Mutating a nanobody against adenylyl-sulfate kinase

Target, adenylyl-sulfate kinase from Legionellaceae: MLIIFGGLPGTGKTTIAKQLAQTIQAVYLRIDTIEQVLQHSKLISADCLGPEGYLIAYELAKDNLALGLKVVADSVNPIDITRNDWLTVAQHVGVPSLAIEVICSNQTEHRRRVEERTADIEHHVLPTWQEVMDKDYQPWDNVDLQLDTAVLSVEENVKKIIDLLPY

Starting nanobody: EVQLVESGGGLVQPGGSLTLSCAASGSTSRIWIMAWYRQAPGKKRELVAGIYFDGRPVYADSVKGRFTISRDNAKNSVYLQMNSLRAEDTAVYYCAVVTLGGGELAHWGQGTLVTVSS

Predicted starting complex, target first:
Amino acid sequence: MLIIFGGLPGTGKTTIAKQLAQTIQAVYLRIDTIEQVLQHSKLISADCLGPEGYLIAYELAKDNLALGLKVVADSVNPIDITRNDWLTVAQHVGVPSLAIEVICSNQTEHRRRVEERTADIEHHVLPTWQEVMDKDYQPWDNVDLQLDTAVLSVEENVKKIIDLLPY
Amino acid sequence: EVQLVESGGGLVQPGGSLTLSCAASGSTSRIWIMAWYRQAPGKKRELVAGIYFDGRPVYADSVKGRFTISRDNAKNSVYLQMNSLRAEDTAVYYCAVVTLGGGELAHWGQGTLVTVSS
């Protein structure tokens, strides 16, 4: 099963995704991690960095799903094009997928989280509140589950996801 | 901040053609995906066409064979050639981009109106 996360920075998406992956012993794939390694290690010059982080993550997801493992994919997924790329990974392998959108409906708390965060990936530059607010996050129609971190804790939101998983 | 400048919209007769263009500026990050969306009155915004950094296109079924998307990575520009236009193509067309690095962030233009009318 492929579990696909989406949501703006500062919503608690990565915290929920990591805790879920640990709880269900899933392979955890975070695009930011791969991109930071590619940029920092000088394996690819800065002017040549393209979609390699996404392509690497897609292929690793395919391999692990083909082995029968659960995979958690952690990225923003701001538009349906990127969302459909993840769905194609699951379809290619012939496994089910679960799409999860994470929001924070309390704008004051969302701003606080964005402004007070520190990077958990070395050299990762986090977006500013203005950058988060300036982007037009496309509503995720037909998402299987929407989680609101202004309403429920991380632990409660993880439990909601687990309750939807096949046993 | 990424700024998107759209152009090429206007009034055209059914069966006519238009070319939309969009230039992105203000970002040093590479742009992974460039796309055109449209919104007709009372409808949700829908994908028209997208194009990846490597030139692979994606089209909505309703425009396949009539519209062609292309991009110029050196200019950070995306183009939509619209042929065989129909009344149903009347909408505000929005340029959208997804940047690389710092999380995949989407940016949207202000939109350009395309009217297909006799």

The site on the target combined a largely hydrophobic surface, including Pro51, Tyr54, Val76, Pro78, Ile79 and Ile81, with acidic residues such as Asp32, Glu35, Asp80 and Asp85. The nanobody met it with all three CDR loops and part of its framework. Both chains are numbered sequentially, without an antibody numbering scheme. All structures and effects on binding described here came from computer prediction, and none was measured in a laboratory. Each step was made on, and compared with, the incumbent, meaning the best design up to that point.

1. Y52H/L100F/E104Q changed CDR2 and CDR3. Tyr52 had touched target Ile81 and hydrogen-bonded to Asp85, Leu100 had rested on target Pro51 and Tyr54, and Glu104 had hydrogen-bonded to target Ser75 and the neighbouring backbone. The variant ranked better and became the incumbent. His52 kept the Asp85 bond, Phe100 also covered target Leu49 and Gly50, and Gln104 hydrogen-bonded to target Asp32. Binder Arg56 gained a salt bridge to Asp85. A neutral amide probably suited these acidic surroundings better than a carboxylate, though no single mutation could be credited.

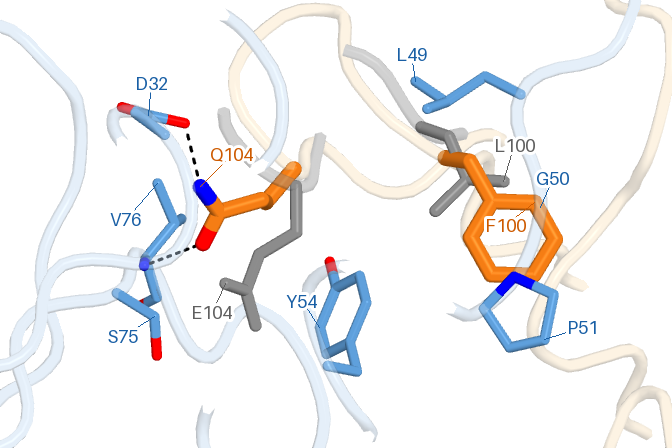
E104Q and L100F, with old side chains gray, new ones orange and target residues, including Asp32, Pro51 and Tyr54, blue. In every panel, a dashed line is a polar contact in that particular model; the text follows the consensus of the predictions, so the two can differ.

2. W32P/A35E/Q104I replaced Trp32, which lay against target Pro51 and Tyr54, Ala35, which grazed target Ile81, and Gln104, the partner of target Asp32. The design ranked far worse, and no reliable binding pose emerged. Losing the amide's hydrogen bonds, constraining CDR1 with proline or putting a charge beside Ile81 could each have contributed.

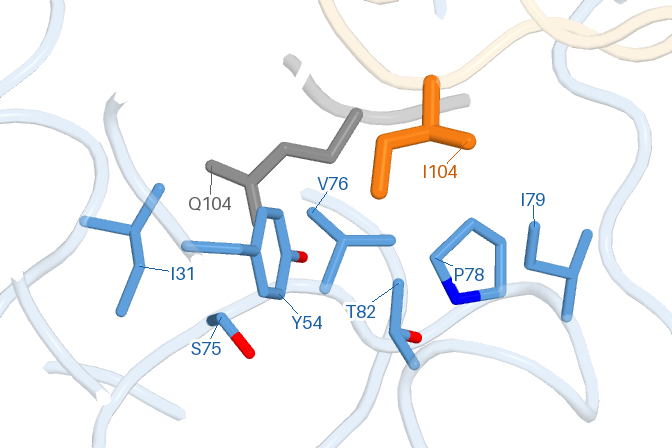
Q104I near target Ile31, Tyr54, Ser75 and Val76.

3. I33L/G50S altered two neighbours of target Ile81: binder Ile33 packed against it, while binder Gly50 only brushed it. The pair came out far behind in the prediction. The complex was too uncertain to interpret, but the space around Ile81 may have been too tight for different branching or an added side chain.

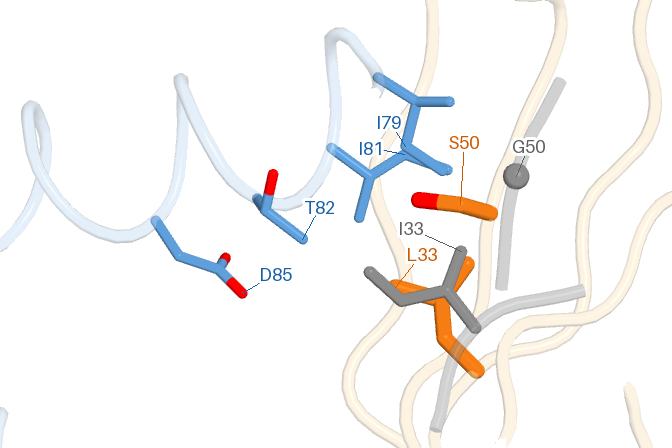
I33L and G50S beside target Ile79, Ile81, Thr82 and Asp85.

4. W32Y/H52Y/Q104P exchanged the tryptophan on target Pro51 and Tyr54, the histidine bonded to target Asp85 and the glutamine bonded to target Asp32 and Val76. It was predicted to bind worse and could not be placed with confidence. Proline cannot donate glutamine's hydrogen bonds, which offered one possible explanation.

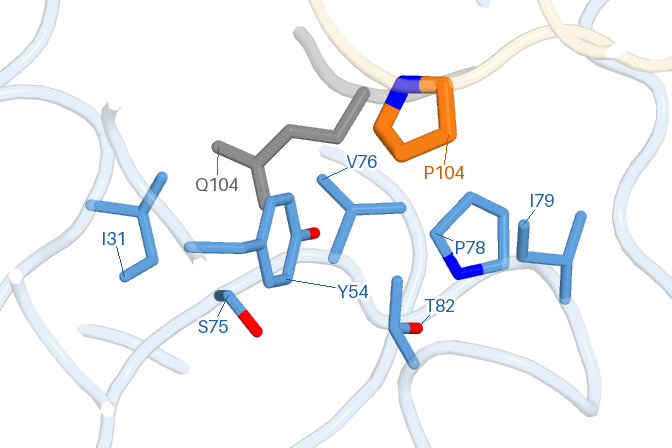
Q104P with target Ile31, Ser75, Val76 and Pro78.

5. S29G/F100S trimmed Ser29, in light contact with target Ala46, Asp47 and Leu49, and Phe100, which covered target Leu49 to Pro51 and Tyr54. This design ranked far higher and took over as incumbent. Ser100 hydrogen-bonded to the backbone of target Gly50. Binder Arg30 formed a backbone-to-backbone bond with target Leu49, Trp32 reached target Leu55, and the Thr99 backbone bonded to target Tyr54. Glycine's flexibility may have let CDR1 settle closer, although the two mutations were not separated.

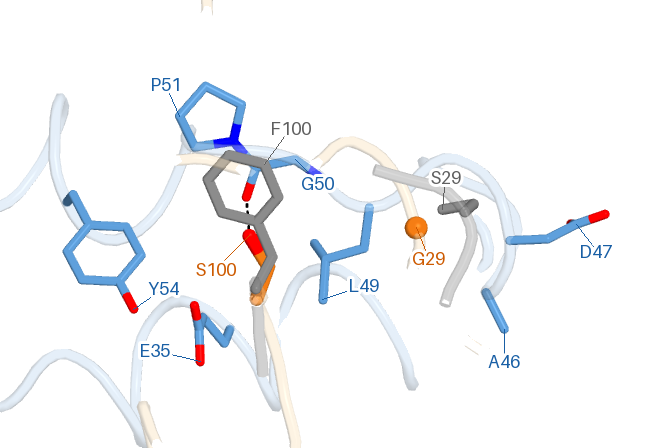
F100S and S29G near target Asp47, Leu49, Gly50 and Tyr54.

6. F53W/S100G/L105W changed Phe53, on target Pro51, Ser100, bonded to target Gly50, and Leu105, against target Pro9 and Lys135. The combination was predicted to be harmful. Trp53 made no lasting contact, Gly100 lost the hydrogen bond, and Trp105 traded Lys135 for target Pro127. The larger rings apparently did not repay what was lost.

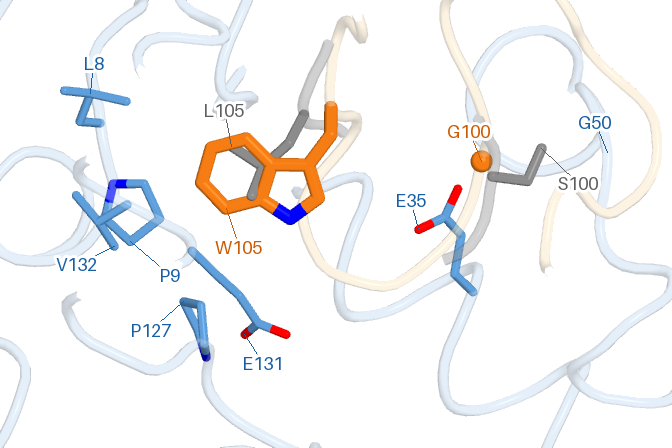
L105W and S100G with target Pro9, Glu35, Gly50 and Pro127.

7. G50A/G103A/Q104N added methyl groups to binder Gly50, near target Ile81, and Gly103, near target Asp32 and Val76. It also shortened Gln104, then bonded to target Asp32 and Glu35. The result ranked far lower. Ala50 packed against Ile81 and Ala103 against target Pro9, while Asn104 bonded to target Tyr54 instead of the acids. Asparagine was plausibly too short to reach them, and the alanines may have crowded the fit.

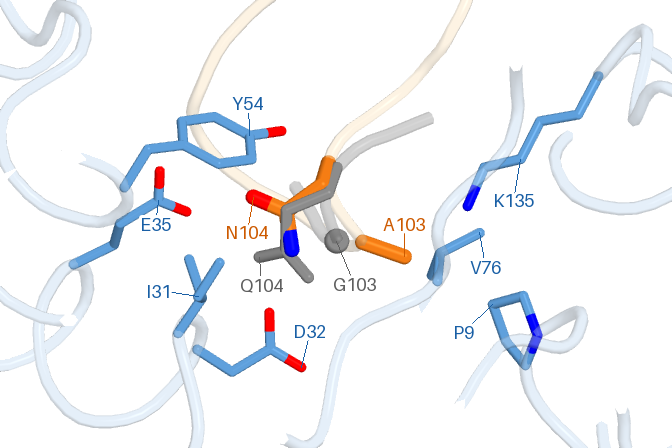
Q104N and G103A among target Pro9, Asp32, Glu35 and Tyr54.

8. W32Y/H52Y/S100F replaced Trp32, which spanned target Pro51, Tyr54 and Leu55, along with His52 and Ser100, bonded to target Asp85 and Gly50 respectively. Predicted binding was far worse. Tyr32 retained only Pro51, and binder Gln104 lost its bond to target Glu35. Tyr52 still bonded to Asp85, while Phe100 lay along target Leu49 to Pro51 without serine's hydrogen bond. Reduced coverage at position 32 was one likely cost.

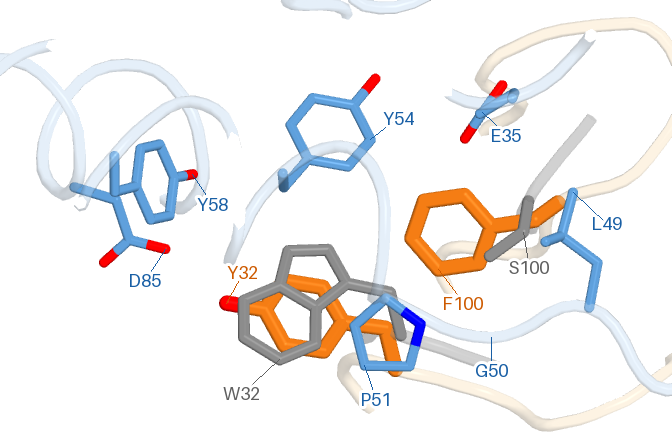
S100F and W32Y beside target Leu49, Gly50, Pro51 and Tyr54.

9. R30H/I33L/G101I changed Arg30, which held the target backbone at Cys48 and Leu49 and paired with Glu52, Ile33, on target Ile81, and Gly101, whose backbone bonded to target Glu35. The variant fell far behind in the prediction, with no dependable pose. Histidine lacks arginine's reach and steady charge, but either of the other mutations could also have been responsible.

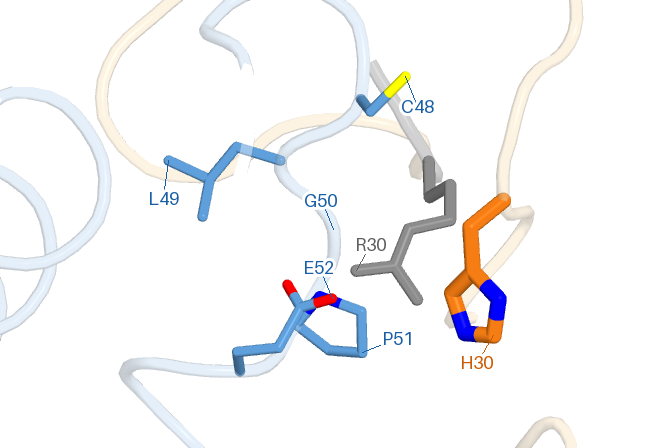
R30H alongside target Cys48, Leu49 and Glu52.

10. W32D/T99A removed the indole lying on target Pro51, Tyr54 and Leu55 and trimmed Thr99, whose backbone bonded to Tyr54. It ranked far worse. The new aspartate touched only Pro51, and Ala99 had no stable contact. Binder Gln104 let go of target Glu35 and bonded to the Val76 backbone again. A short acid probably covered too little surface and suited an already acidic site poorly.

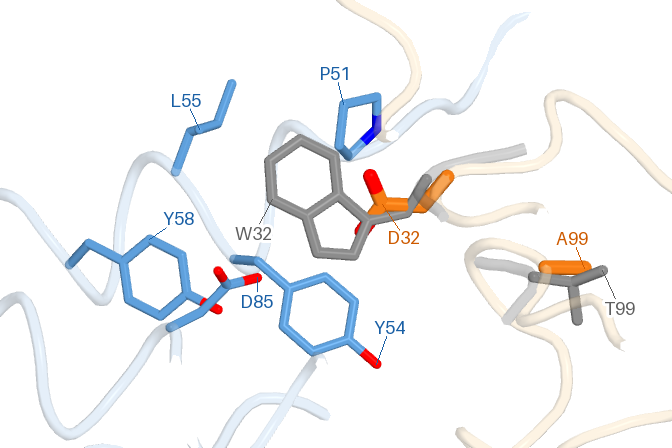
W32D and T99A with target Pro51, Tyr54, Leu55 and Asp85.

11. T28S/W32R/S100F altered Thr28, which had no regular partner, Trp32, on target Pro51, Tyr54 and Leu55, and Ser100, bonded to target Gly50. The design came out ahead in the prediction and became the incumbent. Arg32 hydrogen-bonded to target Tyr54 and Tyr58, lay against Thr82 and formed a salt bridge with Asp85. Phe100 covered target Leu49 to Pro51 and Tyr54, and Ser28 grazed target Asp47. Arginine's length and charge plausibly helped offset the losses, which included the salt bridge from binder Arg30 to target Glu52.

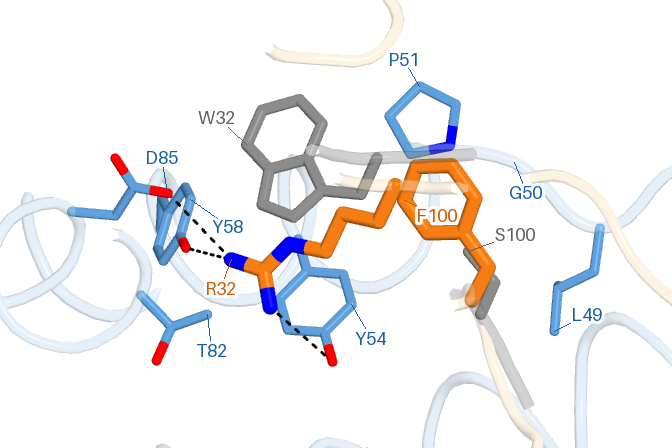
W32R and S100F near target Pro51, Tyr54, Tyr58 and Asp85.

12. G29S/I33E/F53W changed Gly29, just touching target Asp47, Ile33, on target Ile81, and Phe53, on target Pro51. Together they were predicted to be very harmful. Ser29 had no steady partner, though Trp53 added target Leu55. Glu33 still met Ile81 but sat close to target Asp85, and binder Arg32 lost its links to Asp85 and Tyr58. Repulsion between the two acids was a likely contributor.

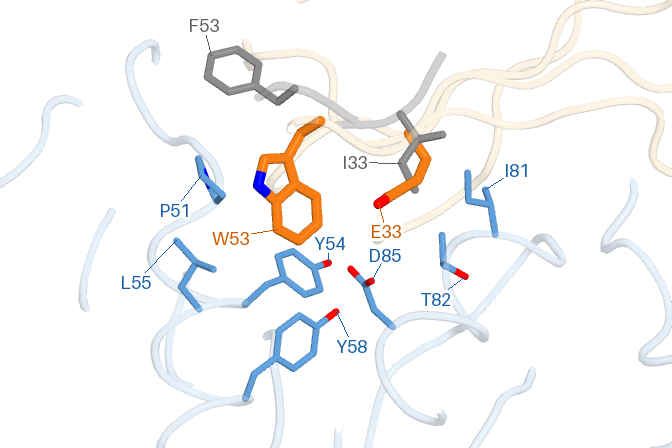
I33E and F53W beside target Pro51, Leu55, Ile81 and Asp85.

13. S28T/R32F/H52Y replaced Ser28, at the edge of target Asp47, and both Arg32 and His52, partners of target Asp85. The variant ranked far lower. Phe32 touched only target Tyr54. Tyr52 kept a bond to Asp85, but binder Arg56 lost its salt bridge there. Depriving this acid of its positive partners probably mattered.

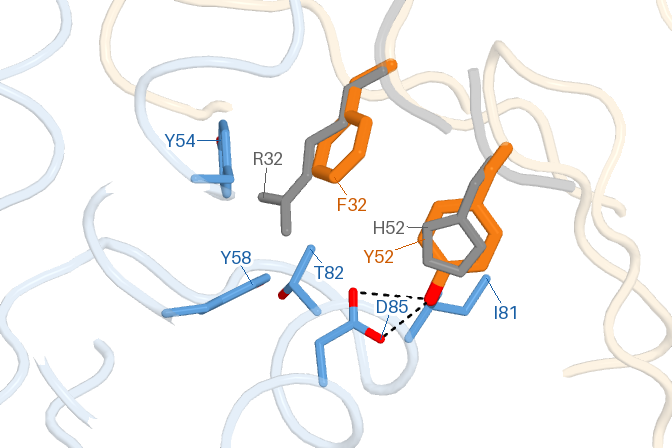
R32F and H52Y with target Tyr54, Tyr58, Ile81 and Asp85.

14. R30I/G50R/Q104M exchanged Arg30, against target Cys48 and Leu49, binder Gly50, beside target Ile81, and Gln104, bonded to target Asp32 and Val76. It was predicted to bind far worse, and its placement was unreliable. Arginine may not have fitted beside Ile81, and methionine lacked the amide's hydrogen-bond donor.

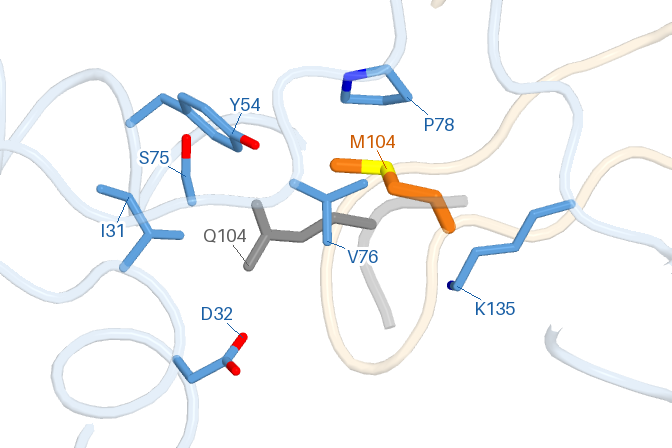
Q104M among target Ile31, Asp32, Ser75 and Val76.

15. I33H/A35M/Q104L changed Ile33 and Ala35, in firm and faint contact with target Ile81 respectively, and the glutamine bonded to target Asp32 and Val76. The design ranked far worse. Without a trustworthy pose, contacts could not explain the result, although crowding at Ile81 and lost hydrogen bonds were reasonable guesses.

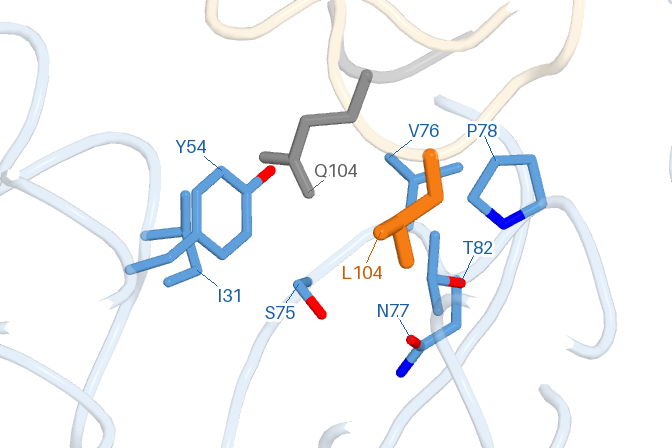
Q104L, laid onto the earlier design's pose, with target Ile31, Tyr54, Ser75 and Val76.

The best design came from step 11 and ranked far better than the start, with a confidently predicted interface. It carried T28S/S29G/W32R/Y52H/L100F/E104Q.

Final nanobody: EVQLVESGGGLVQPGGSLTLSCAASGSSGRIRIMAWYRQAPGKKRELVAGIHFDGRPVYADSVKGRFTISRDNAKNSVYLQMNSLRAEDTAVYYCAVVTFGGGQLAHWGQGTLVTVSS

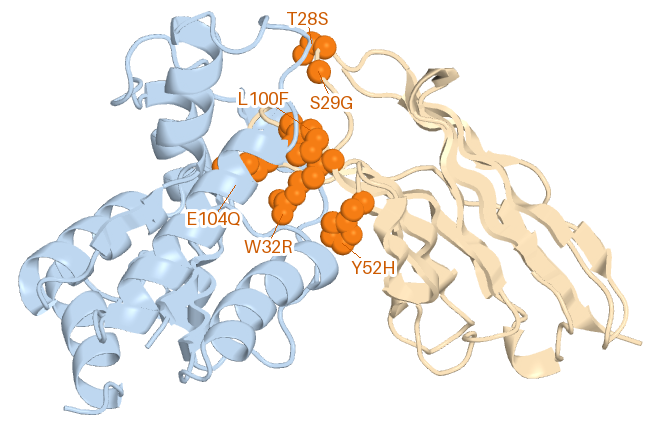
The final complex, with the target pale blue, the binder pale orange and side chains that differ from the start as orange spheres.

Because mutations always came in groups, the lessons for single positions remained inferences. The predictions favored positive charges and hydrogen-bond donors facing the target's acids. Binder Arg32, His52 and Arg56 surrounded target Asp85, Gln104 reached target Asp32, and framework Tyr37, Lys44 and Arg45 met target Asp80, Asp141 and Asp136. They also favored close hydrophobic packing, with binder Ile33 and Leu47 on target Ile81, Val98, Ala106 and Trp108 over target Pro78 and Ile79, and Phe53 on target Pro51. Glycine appeared to suit binder positions 29 and 50, while both phenylalanine and serine at 100 featured in improved designs.

The predictions disfavored designs that shortened Gln104 or made it nonpolar, replaced Ile33, enlarged binder residue 35 or 50, restored tyrosine at 52, or put an acid at 32, 33 or 35.